Editing a helical minibinder against a SAF domain-containing protein

The binder covers a patch of strands and neighboring loops on a SAF domain-containing protein from Chloroflexota, a surface that mixes hydrophobic and polar side chains. All structures and outcomes here come from computational prediction, not from an assay.

Target, possibly one domain of the protein: MRSPIRVYTLSYLISGRFASSEAFLTWVNNPNKQTLDLTDAHITALDPQAKLGSVAQPMVTVPKGQIVAIGITTPGEDALLSLPSRAELAVLYTPRYVIQGYLHPSGDMLLSNLLNVMGGAFIPVTHVQLHALVPTREVSGDTARLMMVNRAFVDCYHPRL

Starting binder: SWVPKMIPIIEPYIAEFNAQRGEREPERKAEIERLYRQLKAADPGDLARQTRLIRQLLFLTLS

Predicted starting complex, target first:
Amino acid sequence: MRSPIRVYTLSYLISGRFASSEAFLTWVNNPNKQTLDLTDAHITALDPQAKLGSVAQPMVTVPKGQIVAIGITTPGEDALLSLPSRAELAVLYTPRYVIQGYLHPSGDMLLSNLLNVMGGAFIPVTHVQLHALVPTREVSGDTARLMMVNRAFVDCYHPRL
Amino acid sequence: SWVPKMIPIIEPYIAEFNAQRGEREPERKAEIERLYRQLKAADPGDLARQTRLIRQLLFLTLS
């Protein structure tokens, strides 16, 4: 099944369907998978002054290293059930976006220790509100039930009390 | 456009800050109020200033 996703980079919003036989959460943090393929894709330049704002392509390939976050509007129940039940509201800051949502630390782990313990490049965040920090086309207040956030782009994060 | 859409997003964050933290953080409350007035009064053509004010307001209300 090919799930609709929204891929946020520093320069583009790329929407389409995840094109893989592997389950998305298995794929996203698999270190042997370095690119993301989307079918029925749309590439939108985030710069509102770009002359060609959006283009359609039957398939687009995105290097994982360029991805700030991946929003999944309709994640499968297996994806959500695989997360620890503990949920901590937090704010994550990236160069282009501020992301508010729930982090899912295991047991009684301190939230500050999450990245020391958690494997994988992408942090699962649920019930996300994403806000652009710069003038941008199309992205002012995006939401997602699940967003996979690339830890390499997180400048800092903290709980929201 | 982006700026007009951000104002109704920021206003609930300001209200939440005032309700939950405003009395115990009076200096931050005053700075939020000052920046919000500047955003509302800012020249719509001065996008750089509007952007900076939006970033500062998001940081102060969410942090």

The binder's first and third helices form the interface. Each variant is compared with the parent sequence, meaning the best design so far.

Relative to the parent sequence, I9Y with E33Q and R55Q seems to disfavor predicted complex formation. In the parent, Ile9 rests against the target's His131 and Ser140, Arg55 lies on its Leu133, and Glu33 has no steady partner. The variant's placement is uncertain, so contacts cannot identify the costly edit.

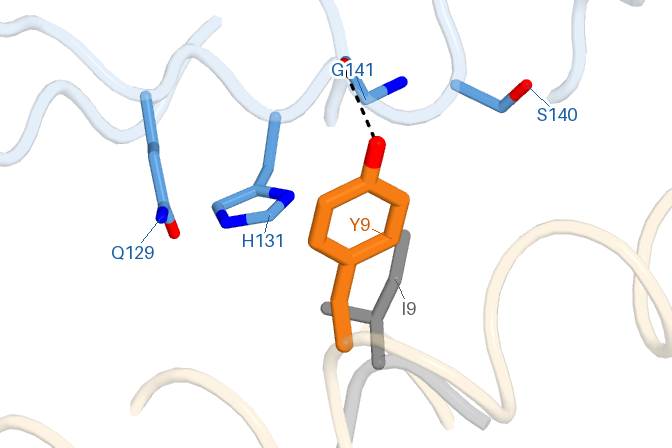
I9Y near target Gln129, His131, Ser140 and Gly141, with the old side chain gray, the new one orange and target residues blue. In every panel, a dashed line is a polar contact in that particular model; the text follows the consensus of the predictions, so the two can differ.

Introducing Y13Q decreases predicted affinity. Tyr13, on the first helix, hydrogen bonds to the target's Gln129 and His131 and leans on His131. Glutamine can also hydrogen bond, yet the complex becomes poorly defined, suggesting that tyrosine's ring or reach matters.

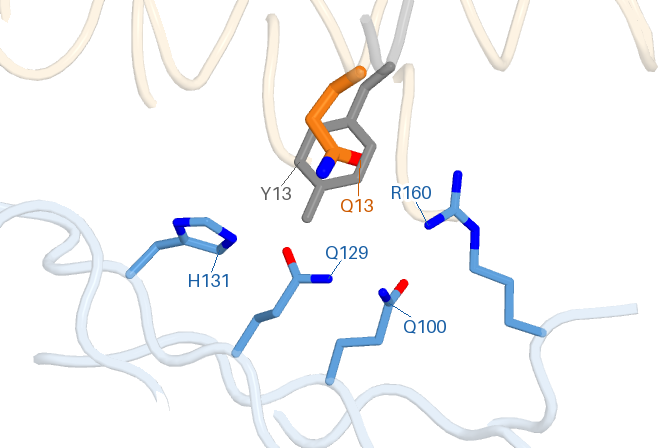
Y13Q near target Gln100, Gln129, His131 and Arg160.

I'd call I9Y with R55Q and Q56E a heavy loser for predicted binding. Binder contacts with target His131, Ser140 and Leu133 are again altered, and a negative charge replaces the noncontacting Gln56. No reliable arrangement emerges to explain the loss.

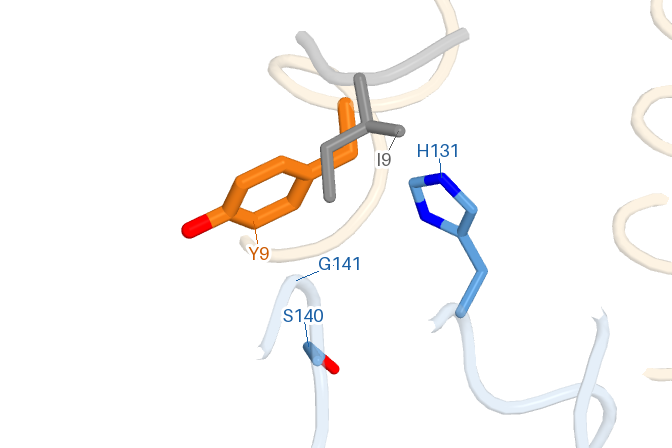
I9Y near target His131, Ser140 and Gly141.

The effect of M6Y, I9Q and R55L on predicted binding is detrimental. Met6 and Ile9 both touch the target's Ser140; one becomes bulkier and the other polar, while position 55 loses its charge. The new contacts are unresolved, and the parent stays.

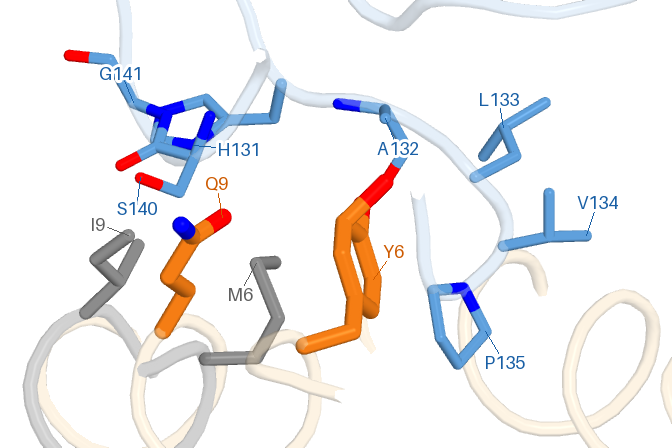
M6Y and I9Q near target His131, Leu133, Pro135 and Ser140.

Against the parent, K5S with I9Y and Q50R seems to favor predicted complex formation. Tyr9 keeps isoleucine's contacts with target His131 and Ser140 and adds a hydrogen bond to the Ala132 backbone. Ser5 gives up lysine's contact with Ser140, and position 50 has no steady partner before or after. The binder shifts, bringing its Ile54 onto target Pro135 and its Leu58 onto Val98, while its Trp2 leaves Leu133 and Val134. The new bond may help, but tyrosine also appeared in losing variants, so its value probably depends on context. All three edits carry forward.

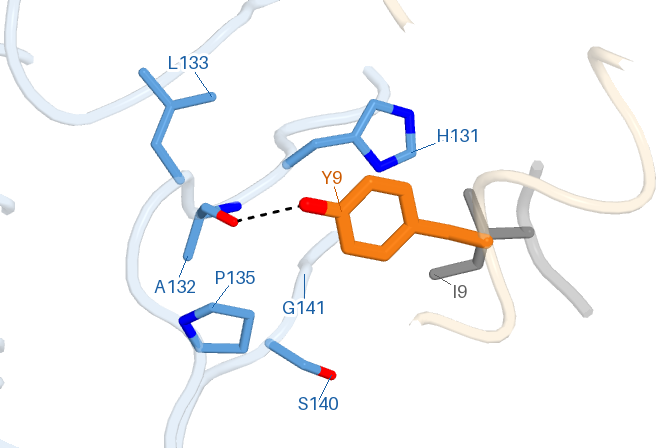
I9Y near target His131, Ala132 and Ser140.

Introducing Y13L, K40R and G45D sharply decreases predicted affinity, leaving the binder's position uncertain. Leucine cannot make Tyr13's hydrogen bonds to target Gln129 and His131. That is a plausible cause, although changing the noncontacting Lys40 and Gly45 could affect the binder's fold.

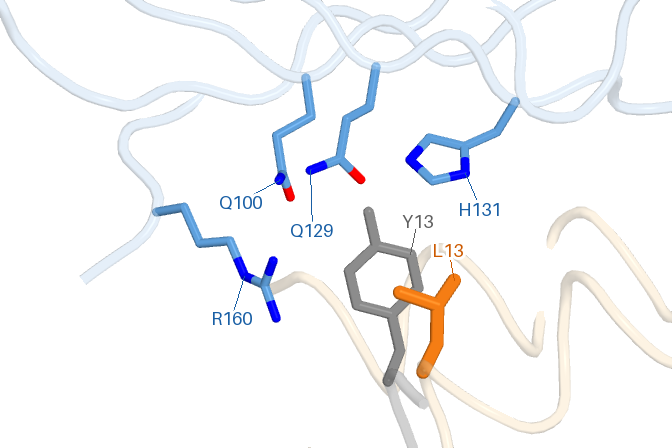
Y13L near target Gln100, Gln129, His131 and Arg160.

I'd call I7L with Y9W and L62A a major loser in predicted binding. Ile7 had touched target Pro135. Tryptophan lacks Tyr9's hydroxyl, and alanine is probably too short to replace Leu62 against target Val91 and Arg160. With no dependable model of the complex, these possibilities remain inseparable.

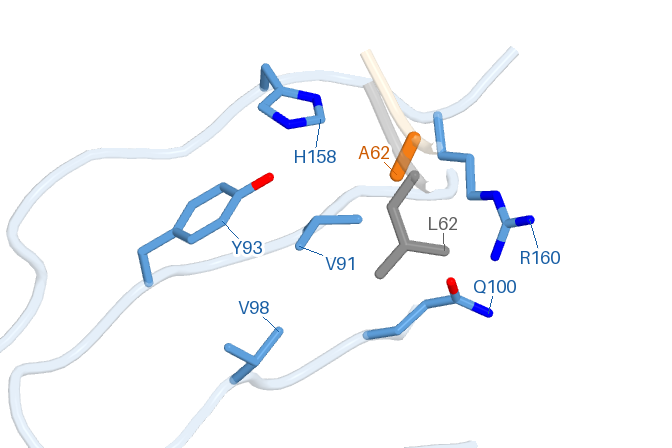
L62A near target Val91, Tyr93, Val98 and Arg160.

The effect of R55Q alone on predicted binding is strongly detrimental. In this parent, Arg55 on the third helix lies along target Leu133 and hydrogen bonds to the Pro95 backbone. The shorter, neutral glutamine may be unable to do both in this arrangement, and the variant finds no convincing alternative.

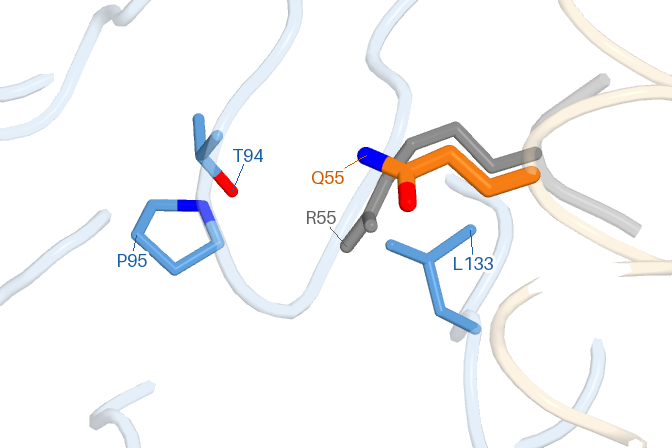
R55Q near target Thr94, Pro95 and Leu133.

Relative to the parent, S5K with Y13L and S63A seems to strongly disfavor predicted complex formation. Lysine returns at position 5, and the terminal Ser63, which touched target His158, loses its hydroxyl. The complex is ill defined; losing Tyr13's hydrogen bonds is again a likely contributor.

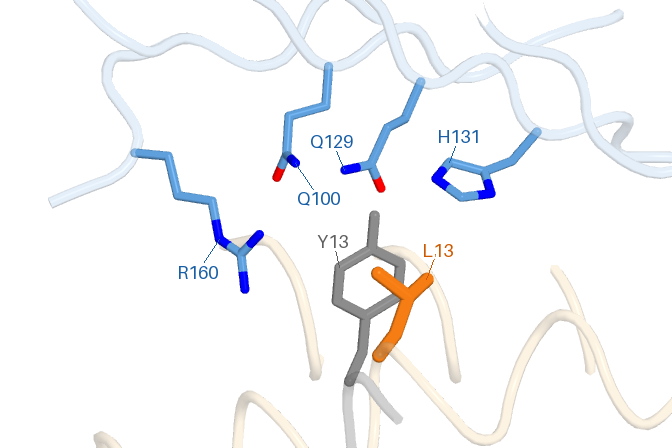
Y13L near target Gln100, Gln129, His131 and Arg160.

Introducing Y9I, G45F and L58M decreases predicted affinity. Ile9 still touches target His131 but loses Ser140 and the bond to the Ala132 backbone. Met58 keeps leucine's contacts with target Val98 and His131, and Phe45 only grazes target Gln49. Contacts gained elsewhere evidently do not compensate, and the loss at position 9 is the most visible explanation.

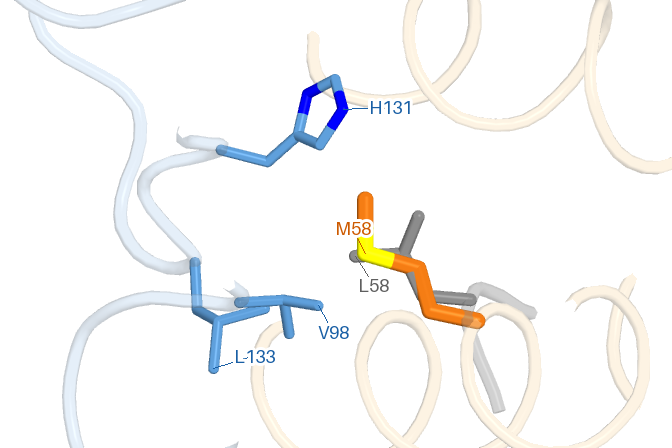
L58M near target Val98, His131 and Leu133.

I'd call L58K a severe loser for predicted binding. Leu58, on the third helix, sits against target Val98 and His131. Lysine probably puts a charge where a nonpolar side chain fits better, though its own placement cannot be trusted.

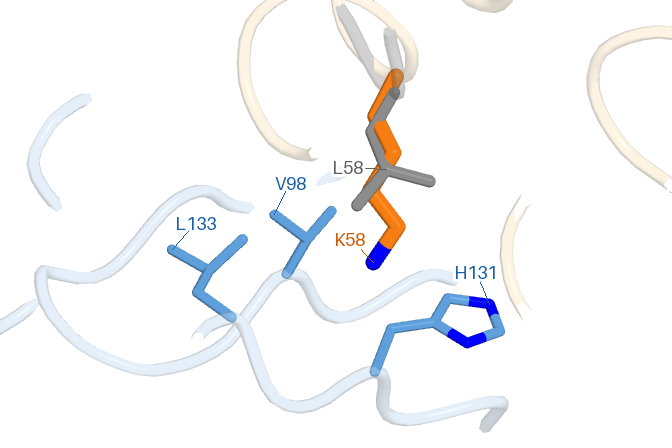
L58K, overlaid on the parent's pose, near target Val98, His131 and Leu133.

The effect of Y9A, Y13F and L47K on predicted binding is highly detrimental. Both tyrosine hydroxyls disappear, along with the ring at position 9, and a charge replaces Leu47 against target Pro48. The docking is too uncertain to show whether Phe13's ring alone could serve.

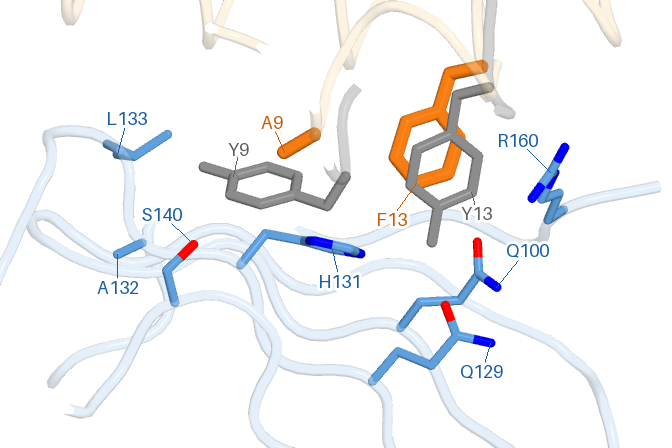
Y13F and Y9A near target Gln129, His131, Ala132 and Ser140.

Compared with the parent, Y9I with Y13L and L58I seems to greatly disfavor predicted complex formation. All three binder positions had touched target His131. The replacements are hydrophobic but offer no aromatic rings or side-chain hydrogen bonds, which may explain why no clear complex forms in the model.

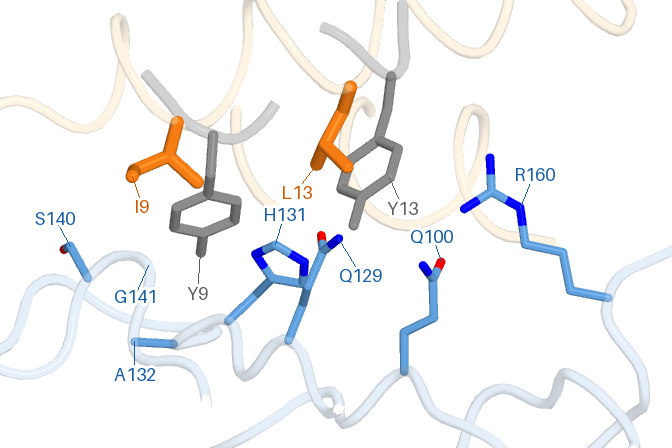
Y9I and Y13L near target Gln129, His131, Ala132 and Ser140.

Introducing P12K, E33Q and R55Q greatly increases predicted affinity. Gln55 trades arginine's bond to target Pro95 for one to the Leu133 backbone. The binder shifts, and its Trp2 settles against Ala132 and Leu133, hydrogen bonding to the Ala132 backbone. Meanwhile Tyr9 loses its bond to Ala132, and Tyr13 its bond to Gln129. Positions 12 and 33 make no steady target contact, before or after. Since R55Q alone lost on this same parent, its companions appear to matter, perhaps because removing Pro12 lets the first helix reshape. All three edits enter the parent sequence.

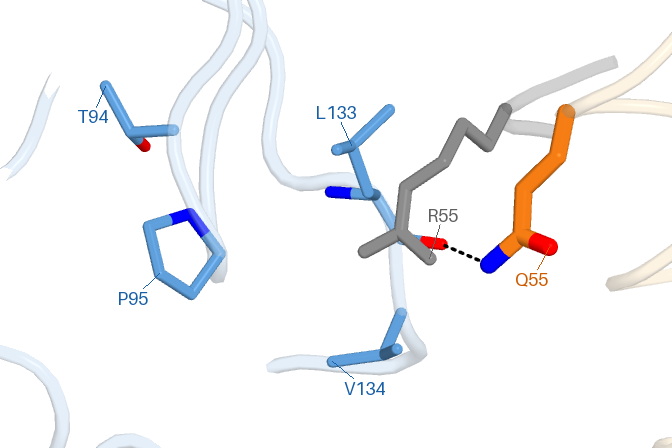
R55Q near target Thr94, Pro95, Leu133 and Val134.

I'd call P8A with Y9P and Y13L a loser for predicted binding. Position 8 stays out of contact. Where Tyr9 spanned target Gln129, His131 and Gly141, proline touches only His131. Leu13 loses the hydrogen bond to His131 and merely brushes it and Arg160. Trp2 also loses a bond to the target's Val134 backbone. Thinner coverage here probably outweighs the contacts gained elsewhere.

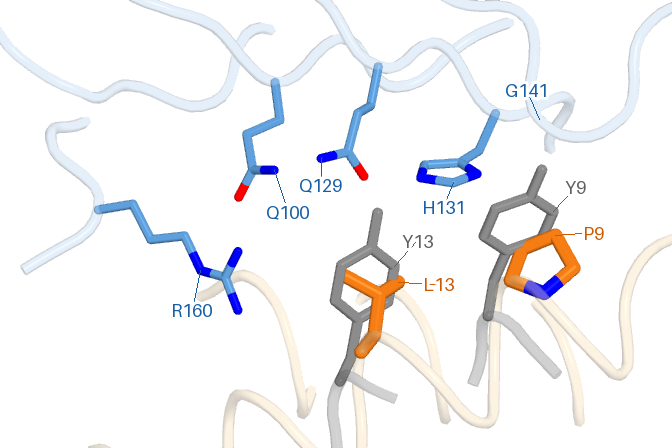
Y9P and Y13L near target Gln129, His131, Gly141 and Arg160.

The effect of P4E on predicted binding is favorable. Neither residue contacts the target steadily, so contacts do not explain the gain. Glutamate often suits the start of a helix and may stabilize the segment carrying Trp2. The edit is kept.

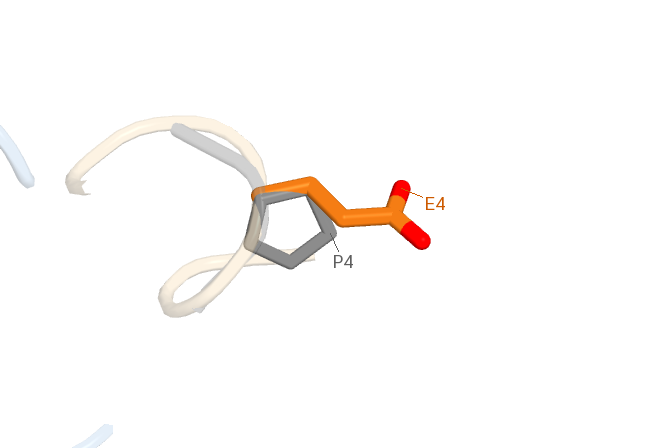
P4E, with no target residue close enough to draw.

This last variant is the best overall. It carries P4E, K5S, I9Y, P12K, E33Q, Q50R and R55Q, has a confidently modelled interface, and is predicted to bind far better than the starting design.

Final binder: SWVESMIPYIEKYIAEFNAQRGEREPERKAEIQRLYRQLKAADPGDLARRTRLIQQLLFLTLS

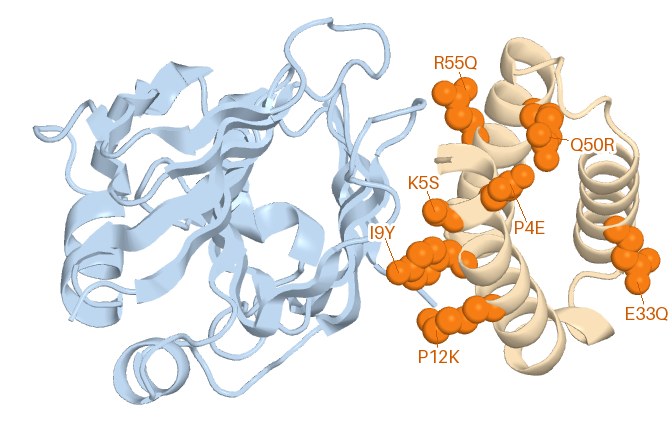
The final complex, with the target pale blue, the binder pale orange and side chains that differ from the start as orange spheres.

The predictions favor tyrosines at binder positions 9 and 13 around the target's His131, with Tyr13 hydrogen bonding to it and Met6 alongside. Trp2 covers the target from Ala132 to Pro135 and bonds to its backbone, Leu47 and Thr51 meet target Pro135, and Glu16 forms a salt bridge with target Arg160. Leu62 supplies a hydrophobic contact with target Val91. None of these last five binder residues was tested by a lone edit. Position 55 favors a hydrogen bond donor that reaches the target backbone: arginine in the earlier arrangement, glutamine when accompanied by Lys12 and Gln33.

The predictions argue against replacing Tyr13, shrinking Tyr9 or putting lysine at position 58, although the evidence at position 9 comes only from combined edits. They also favor glutamate over proline at position 4, so residues outside the interface deserve attention too.